Client: The target is a SnoaL-like domain-containing protein from an Acidobacteriota bacterium.

Target sequence: MATGETVHKEMLDAFNRRDFEAYRPLLHDDYTYTGGDGVEIVGPDAGVEVARGYATAIPDGRAEITMTCAQGDTAVCEFRVTGTHGGDLMGVAPTGKSLDLLVCNVIELRDGKVYREREYLDSLEMWVQLGVLRRPGQE

Starting minibinder sequence: SSFAEKAKEKAEEILEKYLKDKELVEKFKKLFRSRNFSPFSYVHIAVKVIQAERKGYDIEGIIDFFEKR

Computed backbone of the complex, before any changes:
Amino acid sequence: MATGETVHKEMLDAFNRRDFEAYRPLLHDDYTYTGGDGVEIVGPDAGVEVARGYATAIPDGRAEITMTCAQGDTAVCEFRVTGTHGGDLMGVAPTGKSLDLLVCNVIELRDGKVYREREYLDSLEMWVQLGVLRRPGQE
Amino acid sequence: SSFAEKAKEKAEEILEKYLKDKELVEKFKKLFRSRNFSPFSYVHIAVKVIQAERKGYDIEGIIDFFEKR
Repeated sequence: MATGETVHKEMLDAFNRRDFEAYRPLLHDDYTYTGGDGVEIVGPDAGVEVARGYATAIPDGRAEITMTCAQGDTAVCEFRVTGTHGGDLMGVAPTGKSLDLLVCNVIELRDGKVYREREYLDSLEMWVQLGVLRRPGQE
Repeated sequence: SSFAEKAKEKAEEILEKYLKDKELVEKFKKLFRSRNFSPFSYVHIAVKVIQAERKGYDIEGIIDFFEKR
């Protein structure tokens, strides 16, 4: 039975294996993705490219679920992404720095597939970890 | 490409509308025109720069970071 919790796990497991052939059929034909910066990506093929972009940027990256819950066709997943910044990440050339980010991901299912995905993270914390920003008061 | 150019224009519009430090708007526009970021990166960078300004970060240092890399 395809539940939101199961679908989230399958998405992250496929990402962790870099198995985008397994990732793609999880996405509805009318899928959209909204990332933490509020930019909307339309279409399931574009959604795969977002995931592939993260995989390229963090070649040793792993996503580990820390909490998940679902009601009806809506699911929430918190997970931790760890790895080394080894490829272009949203315009930042590889820094070699370690990443450790807490992410909250909300999906809505339609016909057992991911119809909407909204992903939330502290993108300024990401920039601090990469060295783009220095924390206020940090010397 | 036409898509990359539209992405730069959108990012510049966002900076012009929302970044308070208008001198830095012109510096970011120069950065965007001097670099070949992926088309999706321009808007992402612009949004993060505005968020960083709102939280009191040194946003001119962001320009220095990108110019050195």

Consultant: All structures and outcomes here are computed predictions about the binding interface, not measurements.

Client: What does the binder mutation V47N do in the first round?

Consultant: Predicted binding is essentially unchanged. Neither valine nor asparagine at this helix 3 position holds a steady contact with the target, so the starting design stays.

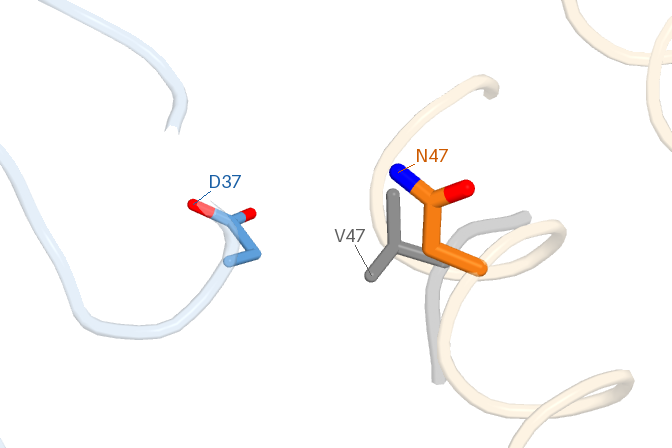
V47N near target Asp37, with the old side chain gray, the new one orange and the target blue. Here and below, any dashes link polar atoms that lie close in one sampled model; some don't hold up in repeat predictions, and the text doesn't count them.

Client: What about S41Y, also in helix 3?

Consultant: Predicted affinity drops sharply. Binder Ser41 only grazes target Met90 and Gly91. Tyrosine rests against both, but binder Phe37 loses Gly91 and binder His44 loses Met90. The ring may be too bulky beside this target loop, and it is not kept.

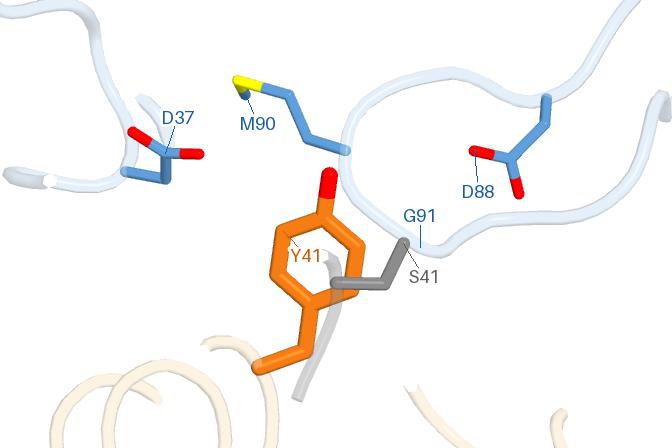
S41Y with target Asp88, Met90 and Gly91.

Client: And F37L together with H44F?

Consultant: The pair is expected to enhance affinity, and becomes the best design so far. In the binder's loop, Leu37 meets target Gly91 as phenylalanine did. In helix 3, Phe44 gives up histidine's hydrogen bond to target Asp37, keeps target Met90 and adds Ser123 and Trp127. A nonpolar ring plausibly suits the methionine and tryptophan, although neither mutation is tested alone.

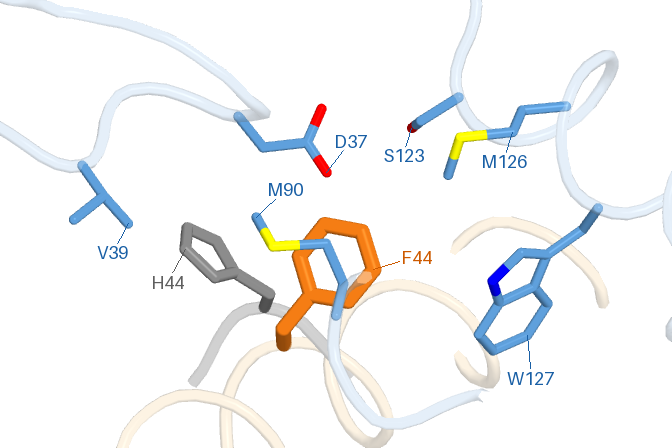
H44F among target Asp37, Met90, Ser123 and Trp127.

Client: How does Q51K fare on that design?

Consultant: Predicted affinity increases, and the mutation is carried forward. Binder Gln51, in helix 3, hardly reaches target Leu124. Lysine lies against that leucine, forms a salt bridge with target Asp37 and hydrogen bonds to target Ser123 and the Gly36 backbone. Its long stem and charged tip appear to suit a site with both nonpolar and acidic parts.

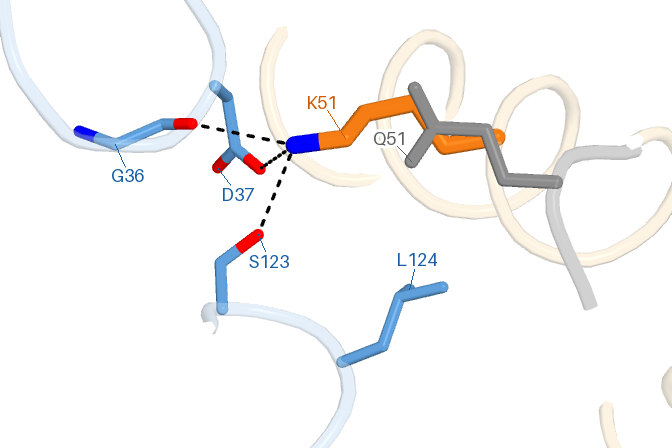
Q51K with target Gly36, Asp37, Ser123 and Leu124.

Client: What follows from F40L, K48V and G61D?

Consultant: There is no clear change in predicted binding, so none is kept. In binder helix 4, Asp61 gains a salt bridge to target Arg134, while in helix 3 Leu40 touches target Val39 as well as Ile41. However, binder Val48 cannot make lysine's salt bridge to target Asp37, and binder Lys51 loses its hydrogen bonds. Gains and losses may cancel.

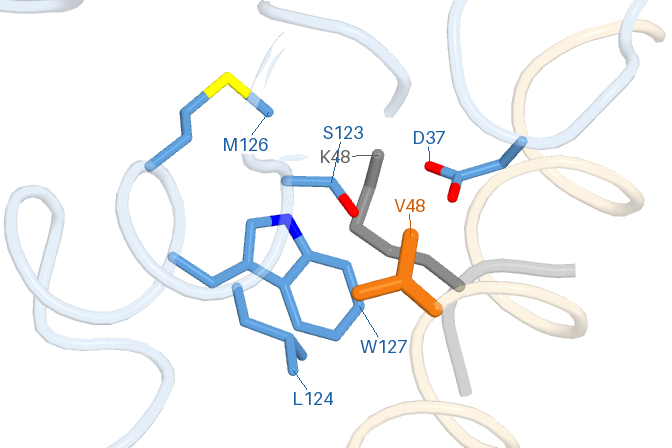
K48V with target Asp37, Ser123, Leu124 and Trp127.

Client: How about V43F, V49M and R69S?

Consultant: This variant is less likely to bind, by the model, and is set aside. The larger side chains at binder positions 43 and 49 find only the same partners, target Val39 and Trp127. At the binder's end, Ser69 lacks arginine's hydrogen bond to the target Pro94 backbone. Contacts with target Met90, Gly91 and Val128 are also lost, and the blame cannot be divided.

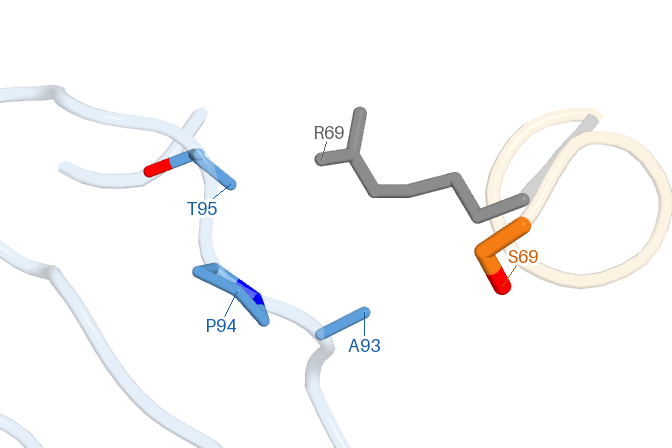
R69S beside target Ala93, Pro94 and Thr95.

Client: What does the combination Y18K, F40L, S41D and G61D give?

Consultant: Predicted binding is improved, making this the best design so far. Where glycine only skimmed target Val132, binder Asp61 touches target Leu133 and engages Arg134 through a salt bridge and a backbone hydrogen bond. Binder Asp41 keeps serine's hydrogen bond to the target Gly91 backbone and fits against that residue, despite the like charge of target Asp88 nearby. Binder Leu40 loosens from target Ile41, and position 18, in helix 1, has no steady contact. The salt bridge may help, but G61D also appeared in a neutral round, so the credit stays with the group.

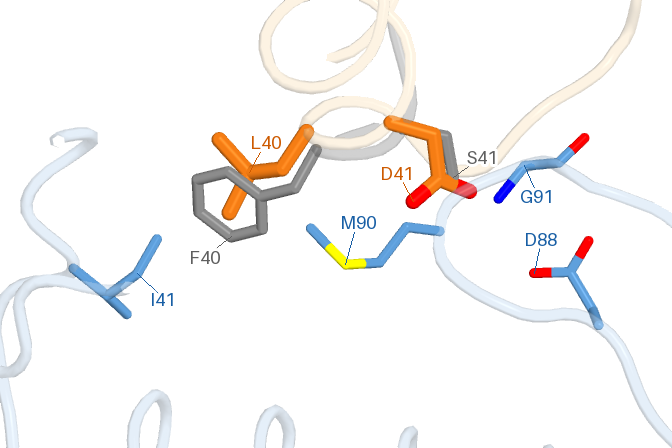
S41D and F40L with target Ile41, Asp88, Met90 and Gly91.

Client: And L37P, D41S and R69I from there?

Consultant: They are expected to reduce affinity greatly, and are dropped. Binder Pro37 scarcely reaches target Gly91. Binder Ser41 retains the backbone hydrogen bond but no longer nestles against target Met90 and Gly91, and position 69 remains marginal. A weaker hold on this target loop is a possible cause, as is proline's restriction of the binder backbone.

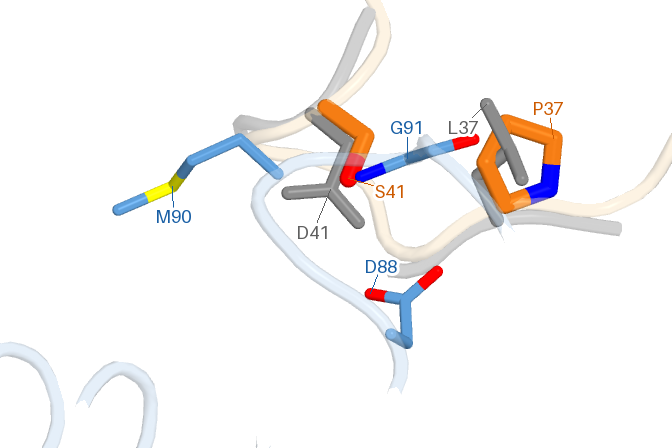
D41S and L37P with target Asp88, Met90 and Gly91.

Client: What does K6E do?

Consultant: Modelled affinity stays about level, so it is not adopted. The charge reversal sits in binder helix 1, where neither side chain steadily meets the target.

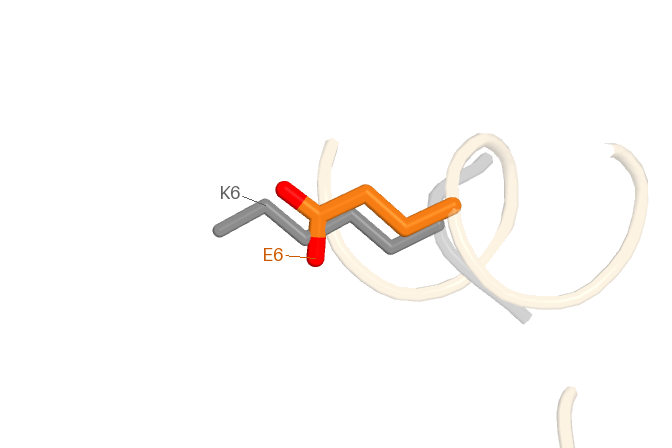
K6E, with no target residue close enough to draw.

Client: What happens with L37Y, D41M and V43L?

Consultant: Predicted binding is reduced, and the set is discarded. Binder Met41 spreads over target Leu89, Met90 and Val92 but forfeits the hydrogen bond to Gly91. Binder Tyr37 adds target Val92 as binder Phe65 loses it, and Leu43 has no steady partner. The extra nonpolar contact may not repay the lost bond, though the mutations are not separated here.

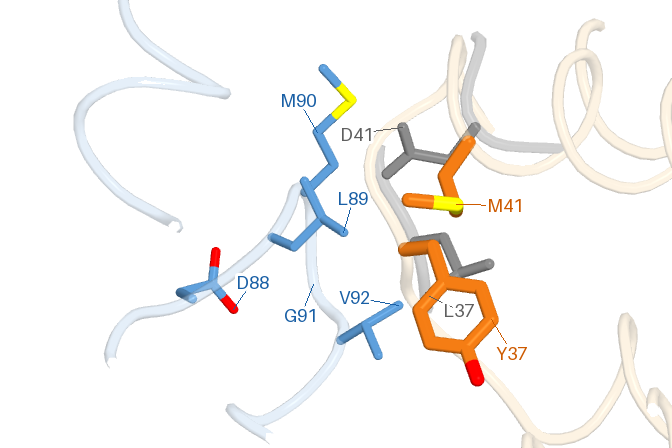
D41M and L37Y along the target stretch from Asp88 to Val92.

Client: How do I45T, K51N and D58Y turn out?

Consultant: By the model, the design is far less likely to bind, so they are left behind. The short, neutral Asn51 loses the binder's links to target Gly36, Asp37 and Ser123. In the binder's loop, Tyr58 trades a salt bridge with target Arg134 for contact with Arg134 and Pro136 and a hydrogen bond to the Gly137 backbone. Binder Thr45 still meets target Trp127. Losing the charge pairs probably contributes.

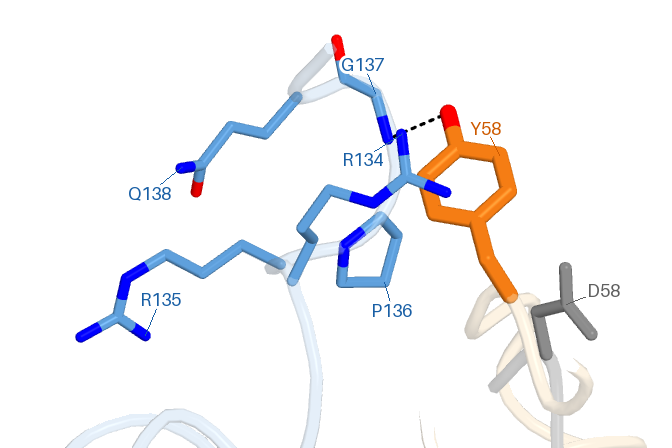
D58Y with target Arg134, Pro136 and Gly137.

Client: What about L37Y alone?

Consultant: Predicted affinity hardly moves, and leucine stays. Either side chain rests on target Gly91. This suggests that the earlier decline involving L37Y depended on D41M, V43L or the combination.

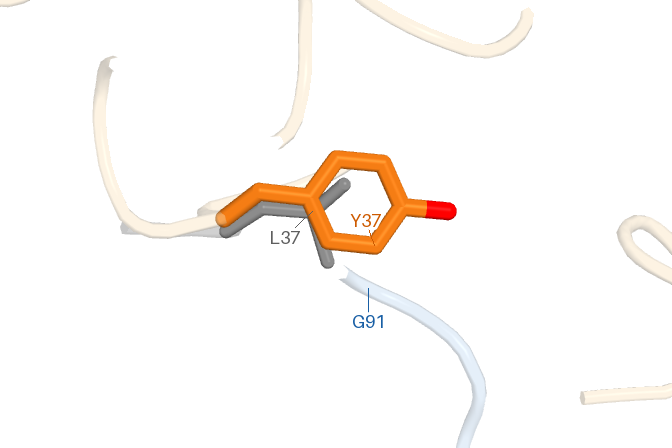
L37Y beside target Gly91.

Client: And a round with L40D, Y57W and R69N?

Consultant: Computed affinity falls steeply, and none is retained. Binder Asp40 puts a charge by nonpolar target Val39. In the binder's loop, Trp57 covers much the same surface as tyrosine, gaining target Val128 and losing Arg134, while binder Asn69 merely brushes target Ala93. Binder Lys51 also loses its bonds to target Asp37 and Ser123, so part of the cost may be indirect.

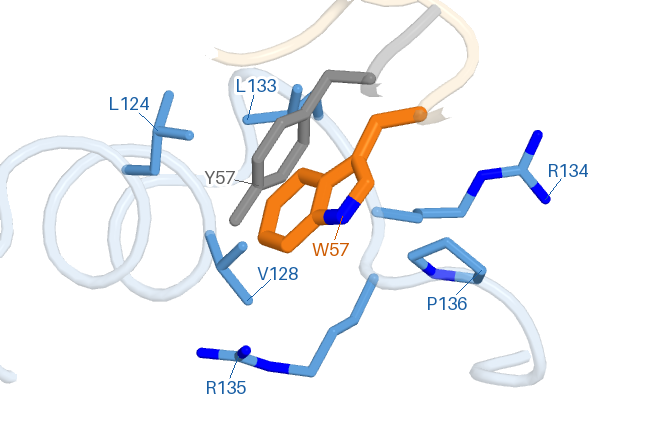
Y57W with target Leu124, Val128 and Leu133 through Pro136.

Client: What is the effect of V25A?

Consultant: The design is about as likely to bind as before, by the model, so valine remains. This helix 2 position has no steady target contact with either side chain.

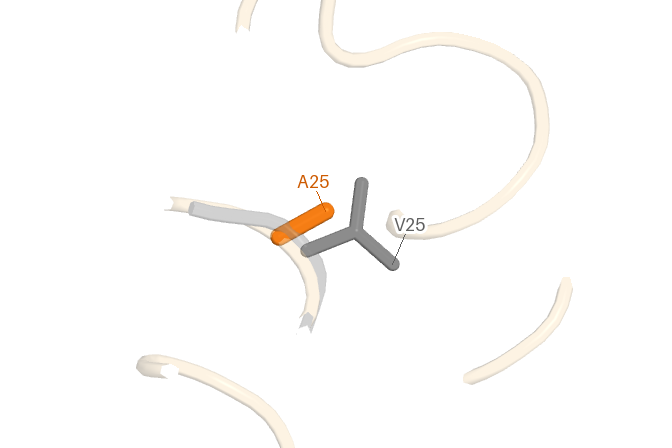
V25A, with no target residue near enough to show.

Client: How about K48A, A52V, Y57F and R69A?

Consultant: Predicted binding is greatly reduced, and the variant is rejected. It cannot be placed reliably on the target, so no new contacts explain the result. Alanine removes binder Lys48's means of pairing with target Asp37, valine adds bulk where binder Ala52 met target Leu124 and Leu133, and binder Tyr57 loses its hydroxyl. Binder Arg69 was only lightly engaged.

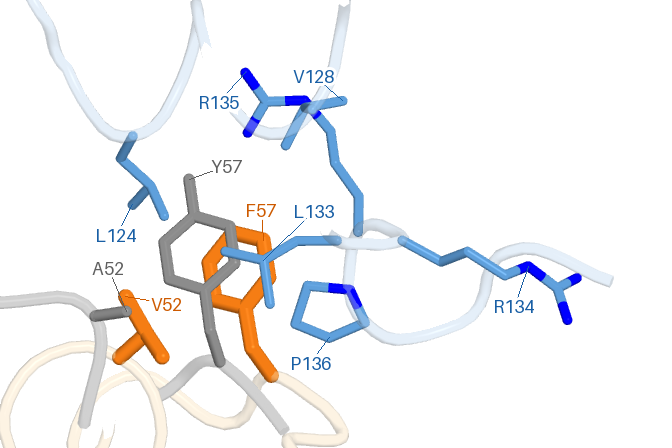
Y57F and A52V with target Leu124, Val128 and Leu133 through Pro136.

Client: What comes of K51Q, D61Q and R69N?

Consultant: Predicted affinity decreases, so the best design so far stands. Binder Gln51 loses the salt bridge to target Asp37 and the neighbouring hydrogen bonds. Binder Gln61 keeps the backbone hydrogen bond to target Arg134 but not the salt bridge, and Asn69 makes little contact. This fits the earlier gain from Q51K: a neutral amide seems a poor substitute for that charge.

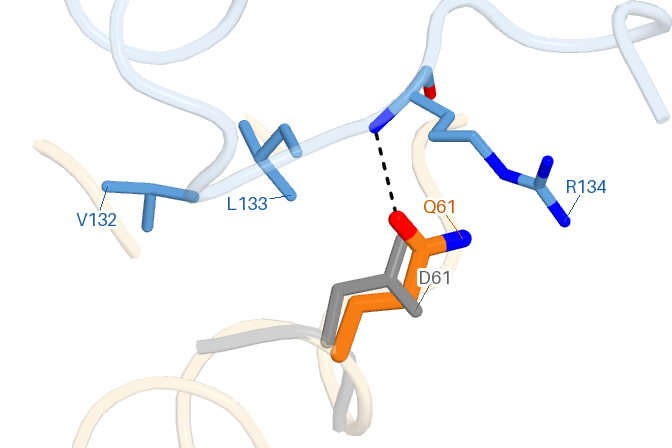
D61Q with target Val132, Leu133 and Arg134.

Client: And I45L, K48F and K51T, all in helix 3?

Consultant: A large loss of affinity is predicted, and they are not taken up. The modelled placement is too uncertain to read contacts from. Previously, binder Ile45 and Lys48 lay against target Trp127, and binder Lys48 and Lys51 paired with target Asp37. Removing both charges while inserting a bulky ring may disrupt this central patch.

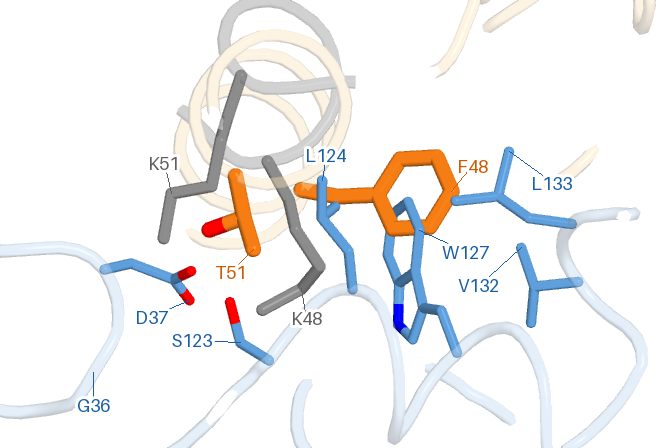
K48F and K51T laid onto the earlier design's pose, near target Asp37, Ser123, Leu124 and Trp127.

Client: What does G56Q do?

Consultant: It makes the design much less likely to bind, by the model, so glycine stays. Binder Gly56 only grazes target Pro136, and the variant has no dependable pose, so contacts do not explain the drop. Glycine allows backbone angles that other residues resist, and the loop carrying binder Tyr57 may need them.

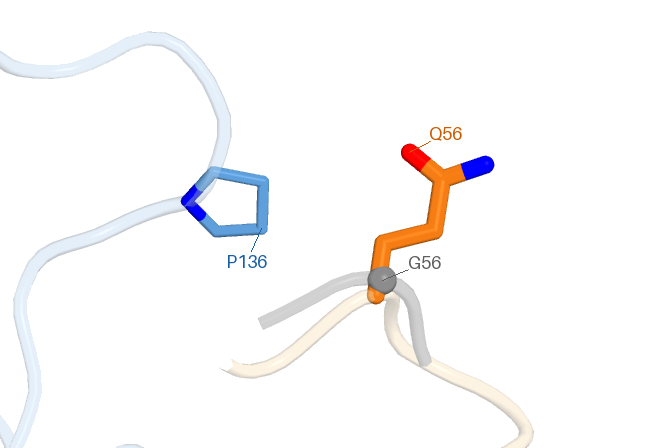
G56Q laid onto the earlier design's pose, near target Pro136.

Client: What about K6E, V47N and K48V together?

Consultant: Predicted affinity increases, and all three are kept. Binder Val47, which in the best design so far touches target Asp37 and Val39, becomes an asparagine that hydrogen bonds to the Asp37 backbone. Binder Val48 gives up its salt bridge but stays against target Asp37, Ser123 and Trp127, while binder Lys51 still supplies a charge partner. Binder Glu6 has no steady contact. Each mutation appeared earlier in a neutral round, so the benefit seems to depend on the surrounding residues.

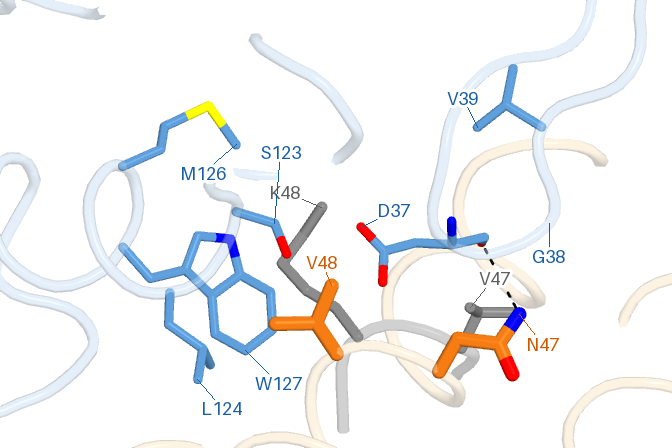
K48V and V47N with target Asp37, Val39, Ser123 and Trp127.

Client: Which design is best overall?

Consultant: That one, with a confidently modelled interface and predicted binding far better than at the start. It carries K6E, Y18K, F37L, F40L, S41D, H44F, V47N, K48V, Q51K and G61D.

Final sequence: SSFAEEAKEKAEEILEKKLKDKELVEKFKKLFRSRNLSPLDYVFIANVVIKAERKGYDIEDIIDFFEKR

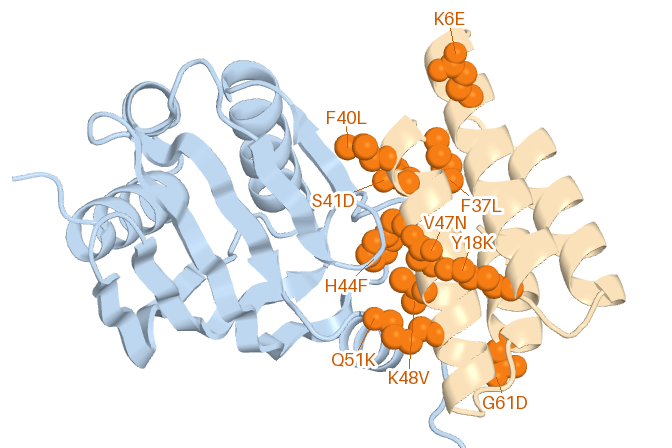
The final complex, with the target pale blue, the binder pale orange and side chains that differ from the start as orange spheres.

Client: What does this target want from a binder?

Consultant: The predictions favor a nonpolar centre, with binder Phe44, Ile45, Val48, Val49 and Ile62 around target Trp127. Alongside it, binder Phe65 and Phe66 cover target Val92, and binder Tyr57 lies along target Leu133 through Pro136.

Around that centre, they favor matched polar groups. The clearest is lysine at binder position 51, facing target Asp37 and Ser123. Supported only in combination are binder Asp61 for target Arg134, and compact hydrogen bonding side chains at binder positions 41 and 47 for the target backbone at Gly91 and Asp37.

They argue against tyrosine at binder position 41 and glutamine in place of Gly56. Combined mutations also suggest avoiding proline at binder position 37, an acid at 40 and neutral replacements for Lys51.